Side-chain changes in a minibinder against a chalcone isomerase domain-containing protein

The target was a chalcone isomerase domain-containing protein from Rhodobacterales: MMMRLGLTMAVLAAGAAGAQVTNLEAPGNLAATVDPGCVTMAGADVRLSPPDLGLGVRACVGQGDWDAAADLYALMLLRATFDIKRVEDASAHQAGDILSMQVTETLSETELAKLGEALAKFADPAGAQKKAFCLAVTAAGVPQHDPAWMIQHGMGAFLGSEGDGLVKGFDAESAWALILRQDMSCG

The starting design was a minibinder of 64 residues: FKERVFKVIKKAFGLTDEEAQEVIDSLDKKGLFFILMFAITSGDKSKEFLQEFIDLFNRWKASR

Predicted complex (target, then binder):
């Protein structure tokens, strides 16, 4: 009859900092572990996490390769969406949106506009950029990266939740195929 | 750039011209970039999710 005691401990942690409640500094939160450089879609290994791809985006921007930067940015977002589907803690799911903002945080207005113009090419379903992206991302296959960058963003990681943080029975192949079709219209 | 974003978000979120222009007018260049990004890579194109994203962007911007 004392189940209520566990809830009390969780509540006090949540109230510590109103401005920082959803962005506590757990180790690995939004962290890259590999800097791939400005790789092509073919070089974007399935084990590169969304933060790793974010470093790739910045590398491509630094070289002025806007089409490659846009490819890696779109891939980063798709692999982040894949993690949203498999990460159990819903409070961690905003990590993808936060990462997308952080990756471009230091870009000048000119650089941001150039990246945006390259990204806008994906809006044309008959466009060469879109077709090449869909072929490459499909050929690369299902993501194999570590989802820690997202799991560590959630309240569960801050409060010391048990388990691996992943949805049980997750069908990675089906989820990835659906993401490519629904989010990028690849298929 | 604004014209490209206008066309993309109007189609993606099913906005009227007035609704799309209001979104365009309310955001700076970073906001326009992220709305464009959301329009081309999000599976959920409802106006409710568009507003949720705008709210998130504004909170993130205020925290910087």
């Amino acid at each position: 009859m004392m189940m209520r005691l566990g809830l009390t401990m969780a509540v006090l942690a949540a109230g510590a900092a109103g401005a920082q409640v959803t962005n506590l500094e757990a180790p690995g939160n939004l962290a890259a572990t590999v800097d791939p450089g400005c790789v092509t879609m073919a070089g974007a290994d399935v084990r590169l996490s969304p933060p790793d791809l974010g470093l790739g985006v910045r590398a491509c921007v630094g070289q002025g390769d806007w089409d490659a930067a846009a490819d890696l940015y779109a891939l980063m977002l798709l692999r982040a969406t894949f993690d949203i589907k498999r990460v159990e803690d819903a409070s961690a799911h905003q990590a993808g949106d936060i990462l997308s903002m952080q990756v471009t945080e230091t870009l000048s207005e000119t650089e941001l506009a150039k990246l945006g113009e390259a990204l806008a090419k994906f809006a044309d379903p008959a466009g060469a950029q879109k077709k090449a992206f869909c072929l490459a991302v499909t050929a690369a296959g299902v993501p194999q990266h570590d989802p820690a960058w997202m799991i560590q963003h959630g309240m569960g990681a801050f409060l010391g939740s048990e388990g691996d943080g992943l949805v049980k029975g997750f069908d990675a192949e089906s989820a990835w195929a659906l993401i490519l079709r629904q989010d990028m219209s690849c298929g | 750039f604004k014209e490209r974003v206008f066309k993309v978000i109007k189609k993606a979120f099913g906005l009227t011209d007035e609704e799309a222009q209001e979104v365009i007018d309310s955001l700076d260049k970073k906001g326009l970039f992220f709305i464009l990004m959301f329009a081309i890579t999000s599976g959920d194109k409802s106006k409710e999710f568009l507003q949720e994203f705008i709210d998130l962007f504004n909170r993130w911007k205020a925290s910087r």

The site was largely helical. The binder's third helix laid F33, M37, I40 and T41 against a hydrophobic surface that included target Y73, L77, L112, L115 and L119. Its fourth helix covered target M101 and the acidic D97 and E105, while its N-terminal end lay near target E117 and A120. All structures and binding effects described here were predicted by computation, and none was measured in an experiment. Each variant was made from, and compared with, the best design so far, called the incumbent.

The first variant combined F57Y and W60Y in the fourth helix, and predicted binding was unchanged. Both tyrosines still rested on target M101. Y60 also reached target I98 and Q102 and hydrogen-bonded to E105, but these additions brought no net advantage.

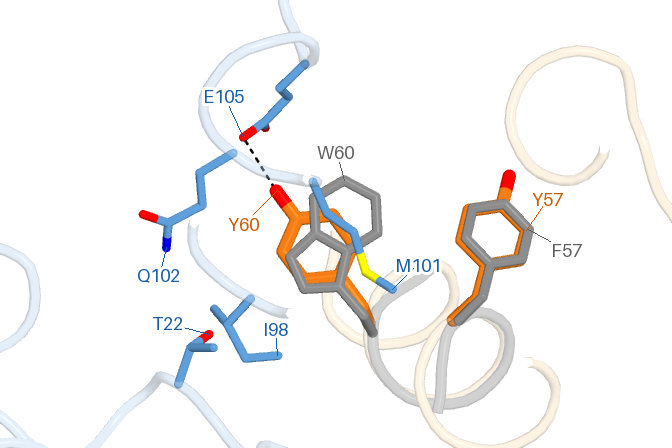
W60Y and F57Y near target I98, M101, Q102 and E105, with old side chains in gray, new ones in orange and target residues in blue. These views use one predicted model apiece and draw its polar contacts as dashes; the text goes by what most predictions agree on, which may be fewer bonds.

R59A, in the same helix, also left computed binding about level. The arginine had only grazed target Q94, so there was probably little to lose, although the binder shifted its position.

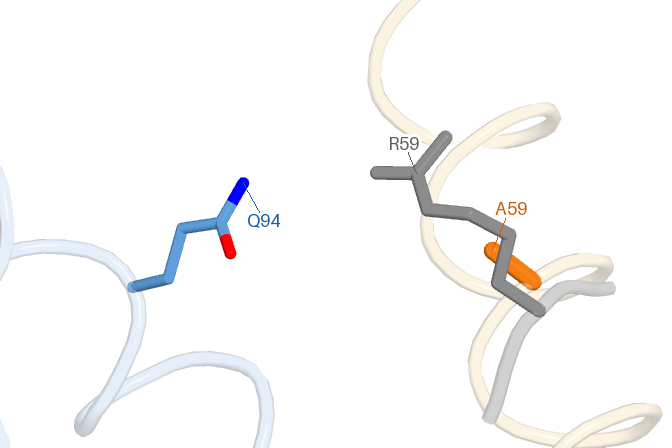
R59A beside target Q94.

With F33H, in the third helix, computed binding went down. The phenylalanine had nestled among target Y73, T104, L112, L115, G116 and L119, whereas the variant could not be placed reliably. A smaller, more polar ring presumably suited this hydrophobic pocket poorly.

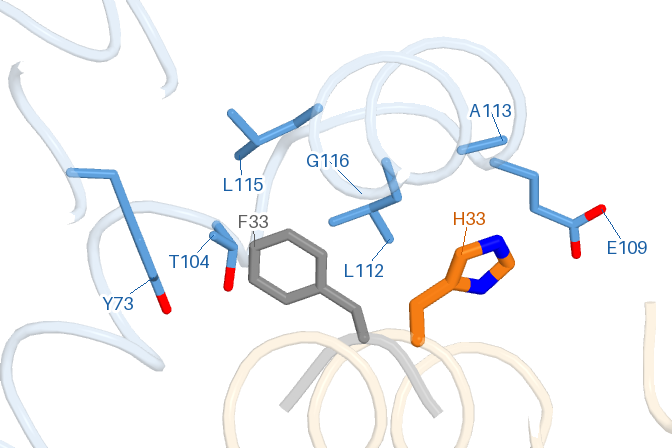
F33H among target Y73, T104, L112, L115 and G116.

M37F, one turn along, reduced predicted binding. The flexible methionine had fitted against target Y73 and L77. No dependable complex emerged with phenylalanine, which may have been too bulky and rigid for the space.

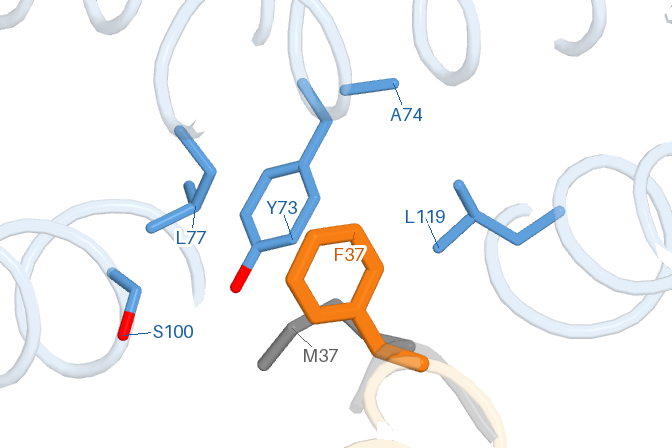
M37F near target Y73, A74, L77, S100 and L119.

R59Y made no appreciable difference to computed binding. The faint contact with target Q94 disappeared and tyrosine found no lasting partner, again suggesting a peripheral position. Binder F34 also lost touch with target S100.

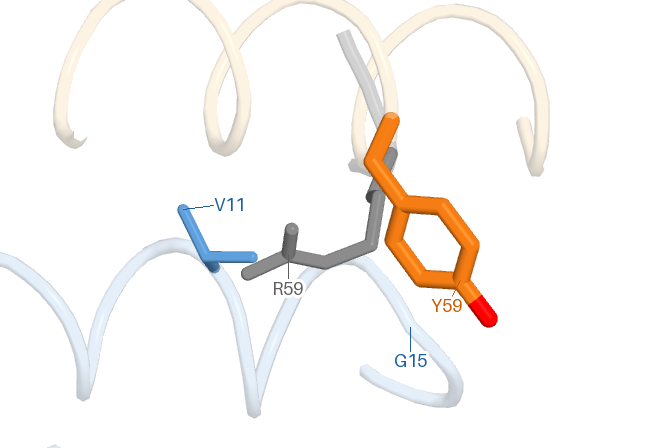
R59Y with target V11 and G15, the old binder overlaid on the new pose.

When F1V and R64N altered both ends of the binder, predicted binding was reduced. F1 had lain against target G116 and E117, and R64 had formed a salt bridge with target E105. Valine lacks the broad ring and asparagine the charge, but the variant's placement was uncertain and neither mutation could be blamed individually.

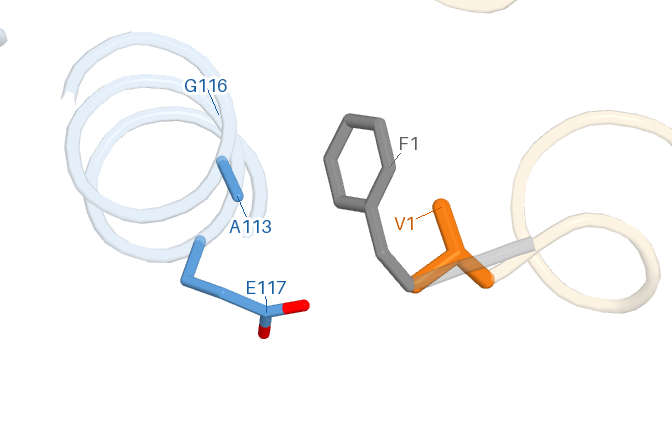
F1V near target A113, G116 and E117.

R4T, in the first helix, improved predicted binding. Arginine had leaned on target A120, whereas threonine sat against target E117 and hydrogen-bonded to it. A short hydroxyl-bearing side chain may have engaged the glutamate with little loss of mobility. This variant became the incumbent.

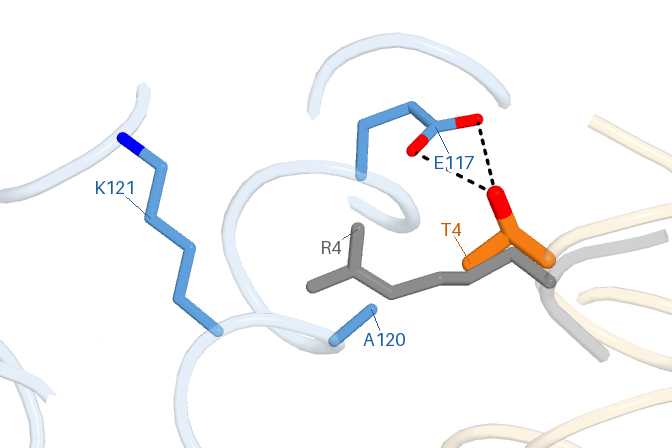
R4T near target E117, A120 and K121.

Pairing F1L with M37L sent computed binding down. In the incumbent, F1 touched target A113, G116 and E117, and M37 touched target Y73 and L77. The variant gave no trustworthy arrangement to inspect. Keeping both positions hydrophobic was apparently insufficient, though either leucine could have been responsible.

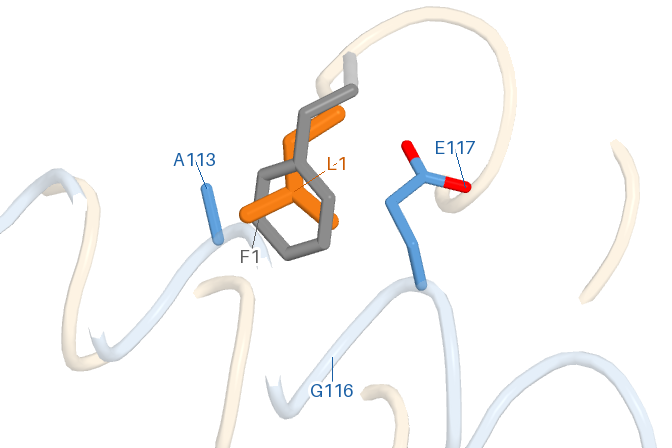
F1L near target A113, G116 and E117, the variant overlaid on the earlier design's pose.

After F38H, in the third helix, predicted binding was unchanged. Phenylalanine had made no consistent contact, and histidine merely brushed target D97. The incumbent kept F38.

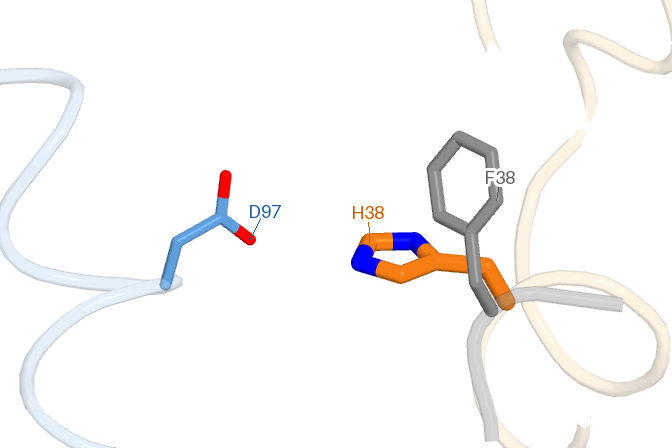
F38H beside target D97, the old binder overlaid on the new pose.

Computed binding went down with F33Y. Tyrosine kept target L112 and G116 and gained a hydrogen bond to the backbone of A113, but lost Y73, T104, L115 and L119. Together with the histidine result, this suggested that the pocket preferred a ring without polar groups.

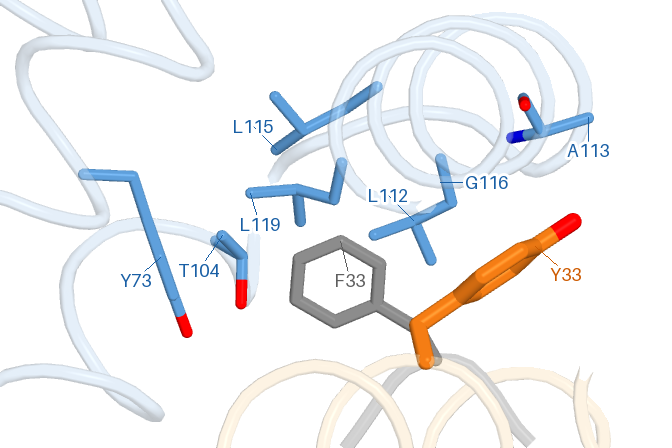
F33Y among target Y73, T104, L112, A113, L115 and L119.

F57Y, made alone, improved predicted binding and joined R4T in the incumbent. F57 had been only skimming target M101, and tyrosine settled against it more fully, which plausibly explained the gain. The earlier variant containing Y57 had also carried W60Y and lacked R4T, so it was not an equivalent comparison.

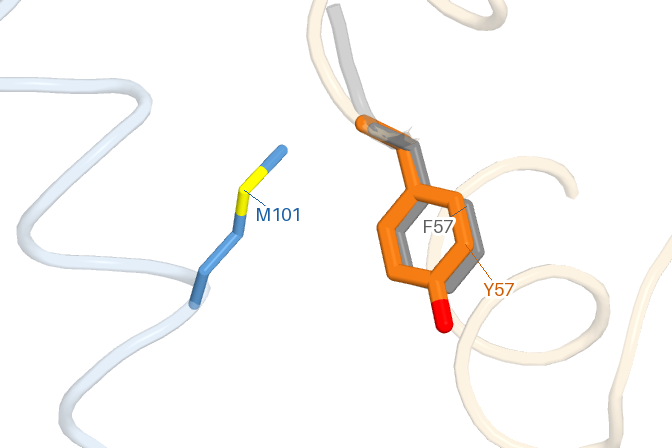
F57Y beside target M101.

F49M, in the fourth helix, left computed binding about where it was. Phenylalanine had no regular partner on the target, and methionine made only glancing contact with the target's R4. Binder T41 picked up target M184, but the mutation was not retained.

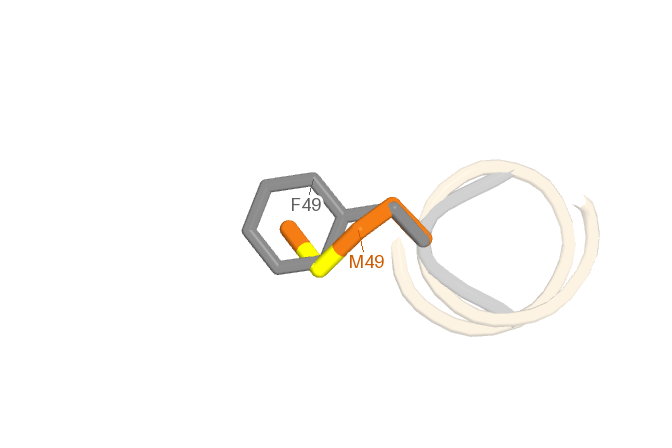
F49M with the old binder overlaid on the new pose and no target residue close enough to draw.

F38H was then made in the incumbent carrying Y57, and computed binding went up sharply. Where phenylalanine had been unengaged, histidine now hydrogen-bonded to target D97, giving the carboxylate a polar partner. Binder F34 also reached target D97, binder M37 reached target S100, and the backbone of binder F1 bonded to target E117, while binder L56 left target M101. Since the same mutation had been neutral without Y57, its benefit seemed to depend on how the binder was seated. It was carried forward.

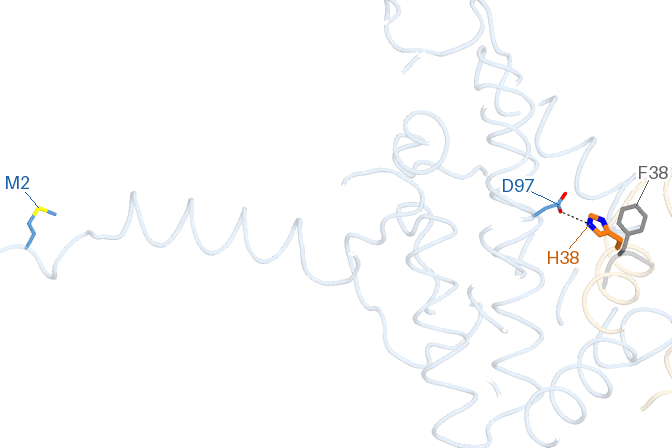
F38H with target D97 and M2.

R59E and R64D, toward the binder's C-terminus, greatly reduced predicted binding. The salt bridge from R64 to target E105 vanished, as did the light contact of R59 with target Q94, and neither acid found a partner. The binder shifted, its K30 losing target E105 and its F34 trading target D97 for L7 and T104. Negative charge was probably unwelcome near this acidic surface.

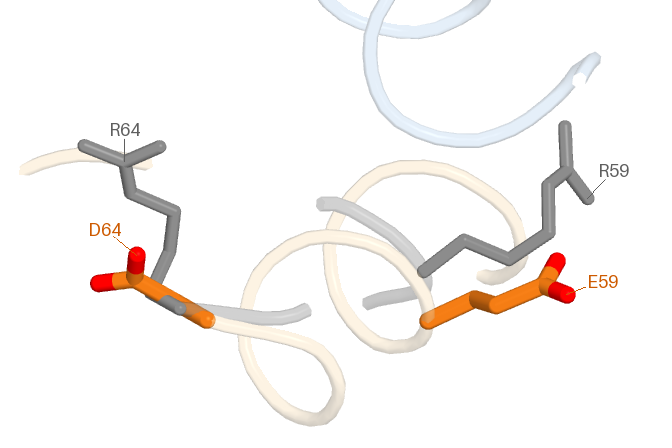
R64D and R59E with the old binder overlaid on the new pose and no target residue close enough to draw.

With R64K alone, computed binding also fell steeply. Lysine kept the positive charge but not the salt bridge to target E105, and binder K30, F34 and W60 lost packing against target E105, D97 and I98, respectively. The interaction appeared to need arginine's longer reach or its forked guanidinium group, which can donate paired hydrogen bonds to a carboxylate.

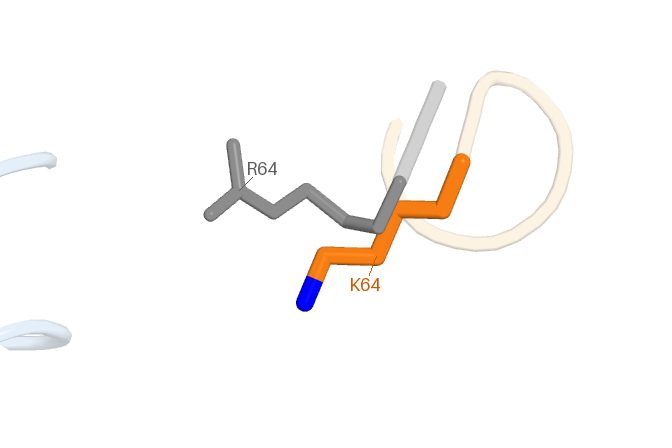
R64K with the old binder overlaid on the new pose and no target residue close enough to draw.

The combination of F1V and R59L reduced predicted binding. Valine retained target A113 but lost G116 and the backbone hydrogen bond to E117, while leucine gave up the marginal contact with target Q94. Because position 59 had earlier tolerated alanine and tyrosine, F1V was the likelier cause, although it was not isolated.

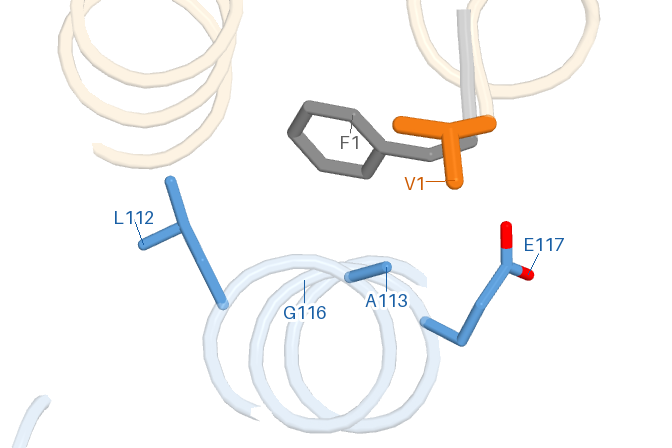
F1V near target L112, A113, G116 and E117.

M37A together with F53K greatly improved predicted binding, and both entered the incumbent. Alanine kept target Y73 while releasing L77 and S100. In the fourth helix, F53 no longer had a persistent contact, whereas lysine formed a salt bridge with target D97. The new charge pair, relief of crowding at position 37, or both could have produced the gain.

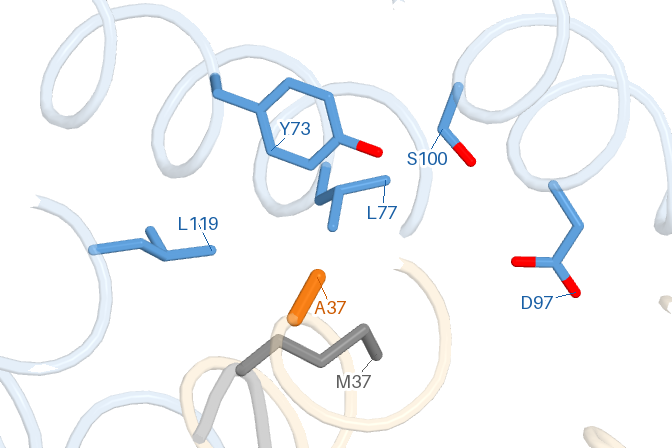
M37A near target Y73, L77, D97 and S100.

Predicted binding was unchanged by F1H with K29D, and neither was kept. Histidine held only target A113, losing G116 and E117. In the third helix, aspartate replaced a salt bridge to target E109 with a nearby like charge, while binder L36 gained target L119. The contacts did not explain why these apparent losses were tolerated.

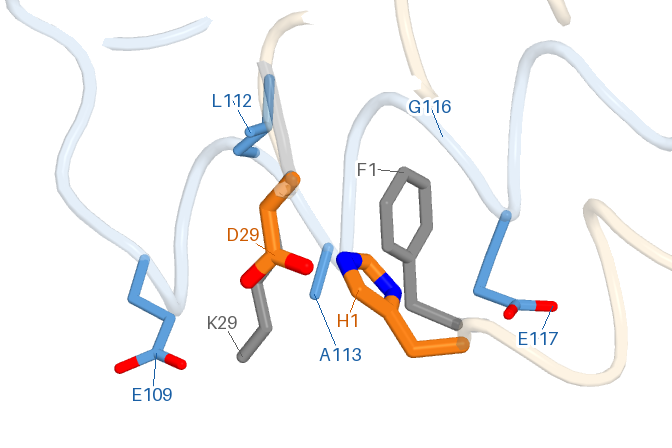
F1H and K29D near target E109, A113, G116 and E117.

The best design overall carried R4T, M37A, F38H, F53K and F57Y. Its interface was modelled with confidence, and its predicted binding was greatly improved over the start. Its sequence was: FKETVFKVIKKAFGLTDEEAQEVIDSLDKKGLFFILAHAITSGDKSKEFLQEKIDLYNRWKASR

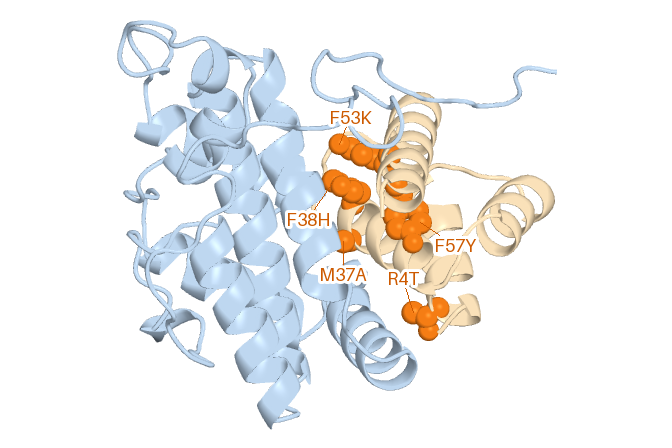
The whole final complex, with the target in pale blue, the binder in pale orange and side chains that differ from the start as orange spheres.

The predictions favored a binder with a hydrophobic center and polar partners for the target's surrounding acids. At the center, binder F33 filled the pocket lined by target Y73, L112, L115 and L119, with binder I40 nearby, while binder F34, Y57 and W60 covered target M101. Around it, the hydroxyl-bearing T4 met target E117, the hydrogen-bonding H38 and positive K53 met target D97, and R64 paired with target E105. H38 helped only once Y57 was present, and K53 and the small A37 were supported only as a pair.

The predictions argued against polar rings at binder position 33, phenylalanine at 37 and replacing R64, even with lysine. Less directly, they favored keeping a ring at position 1, since every variant with valine or leucine there did worse, though always alongside another mutation. Binder positions 49 and 59 lay at the margin of the interface, and single mutations there left computed binding essentially unchanged.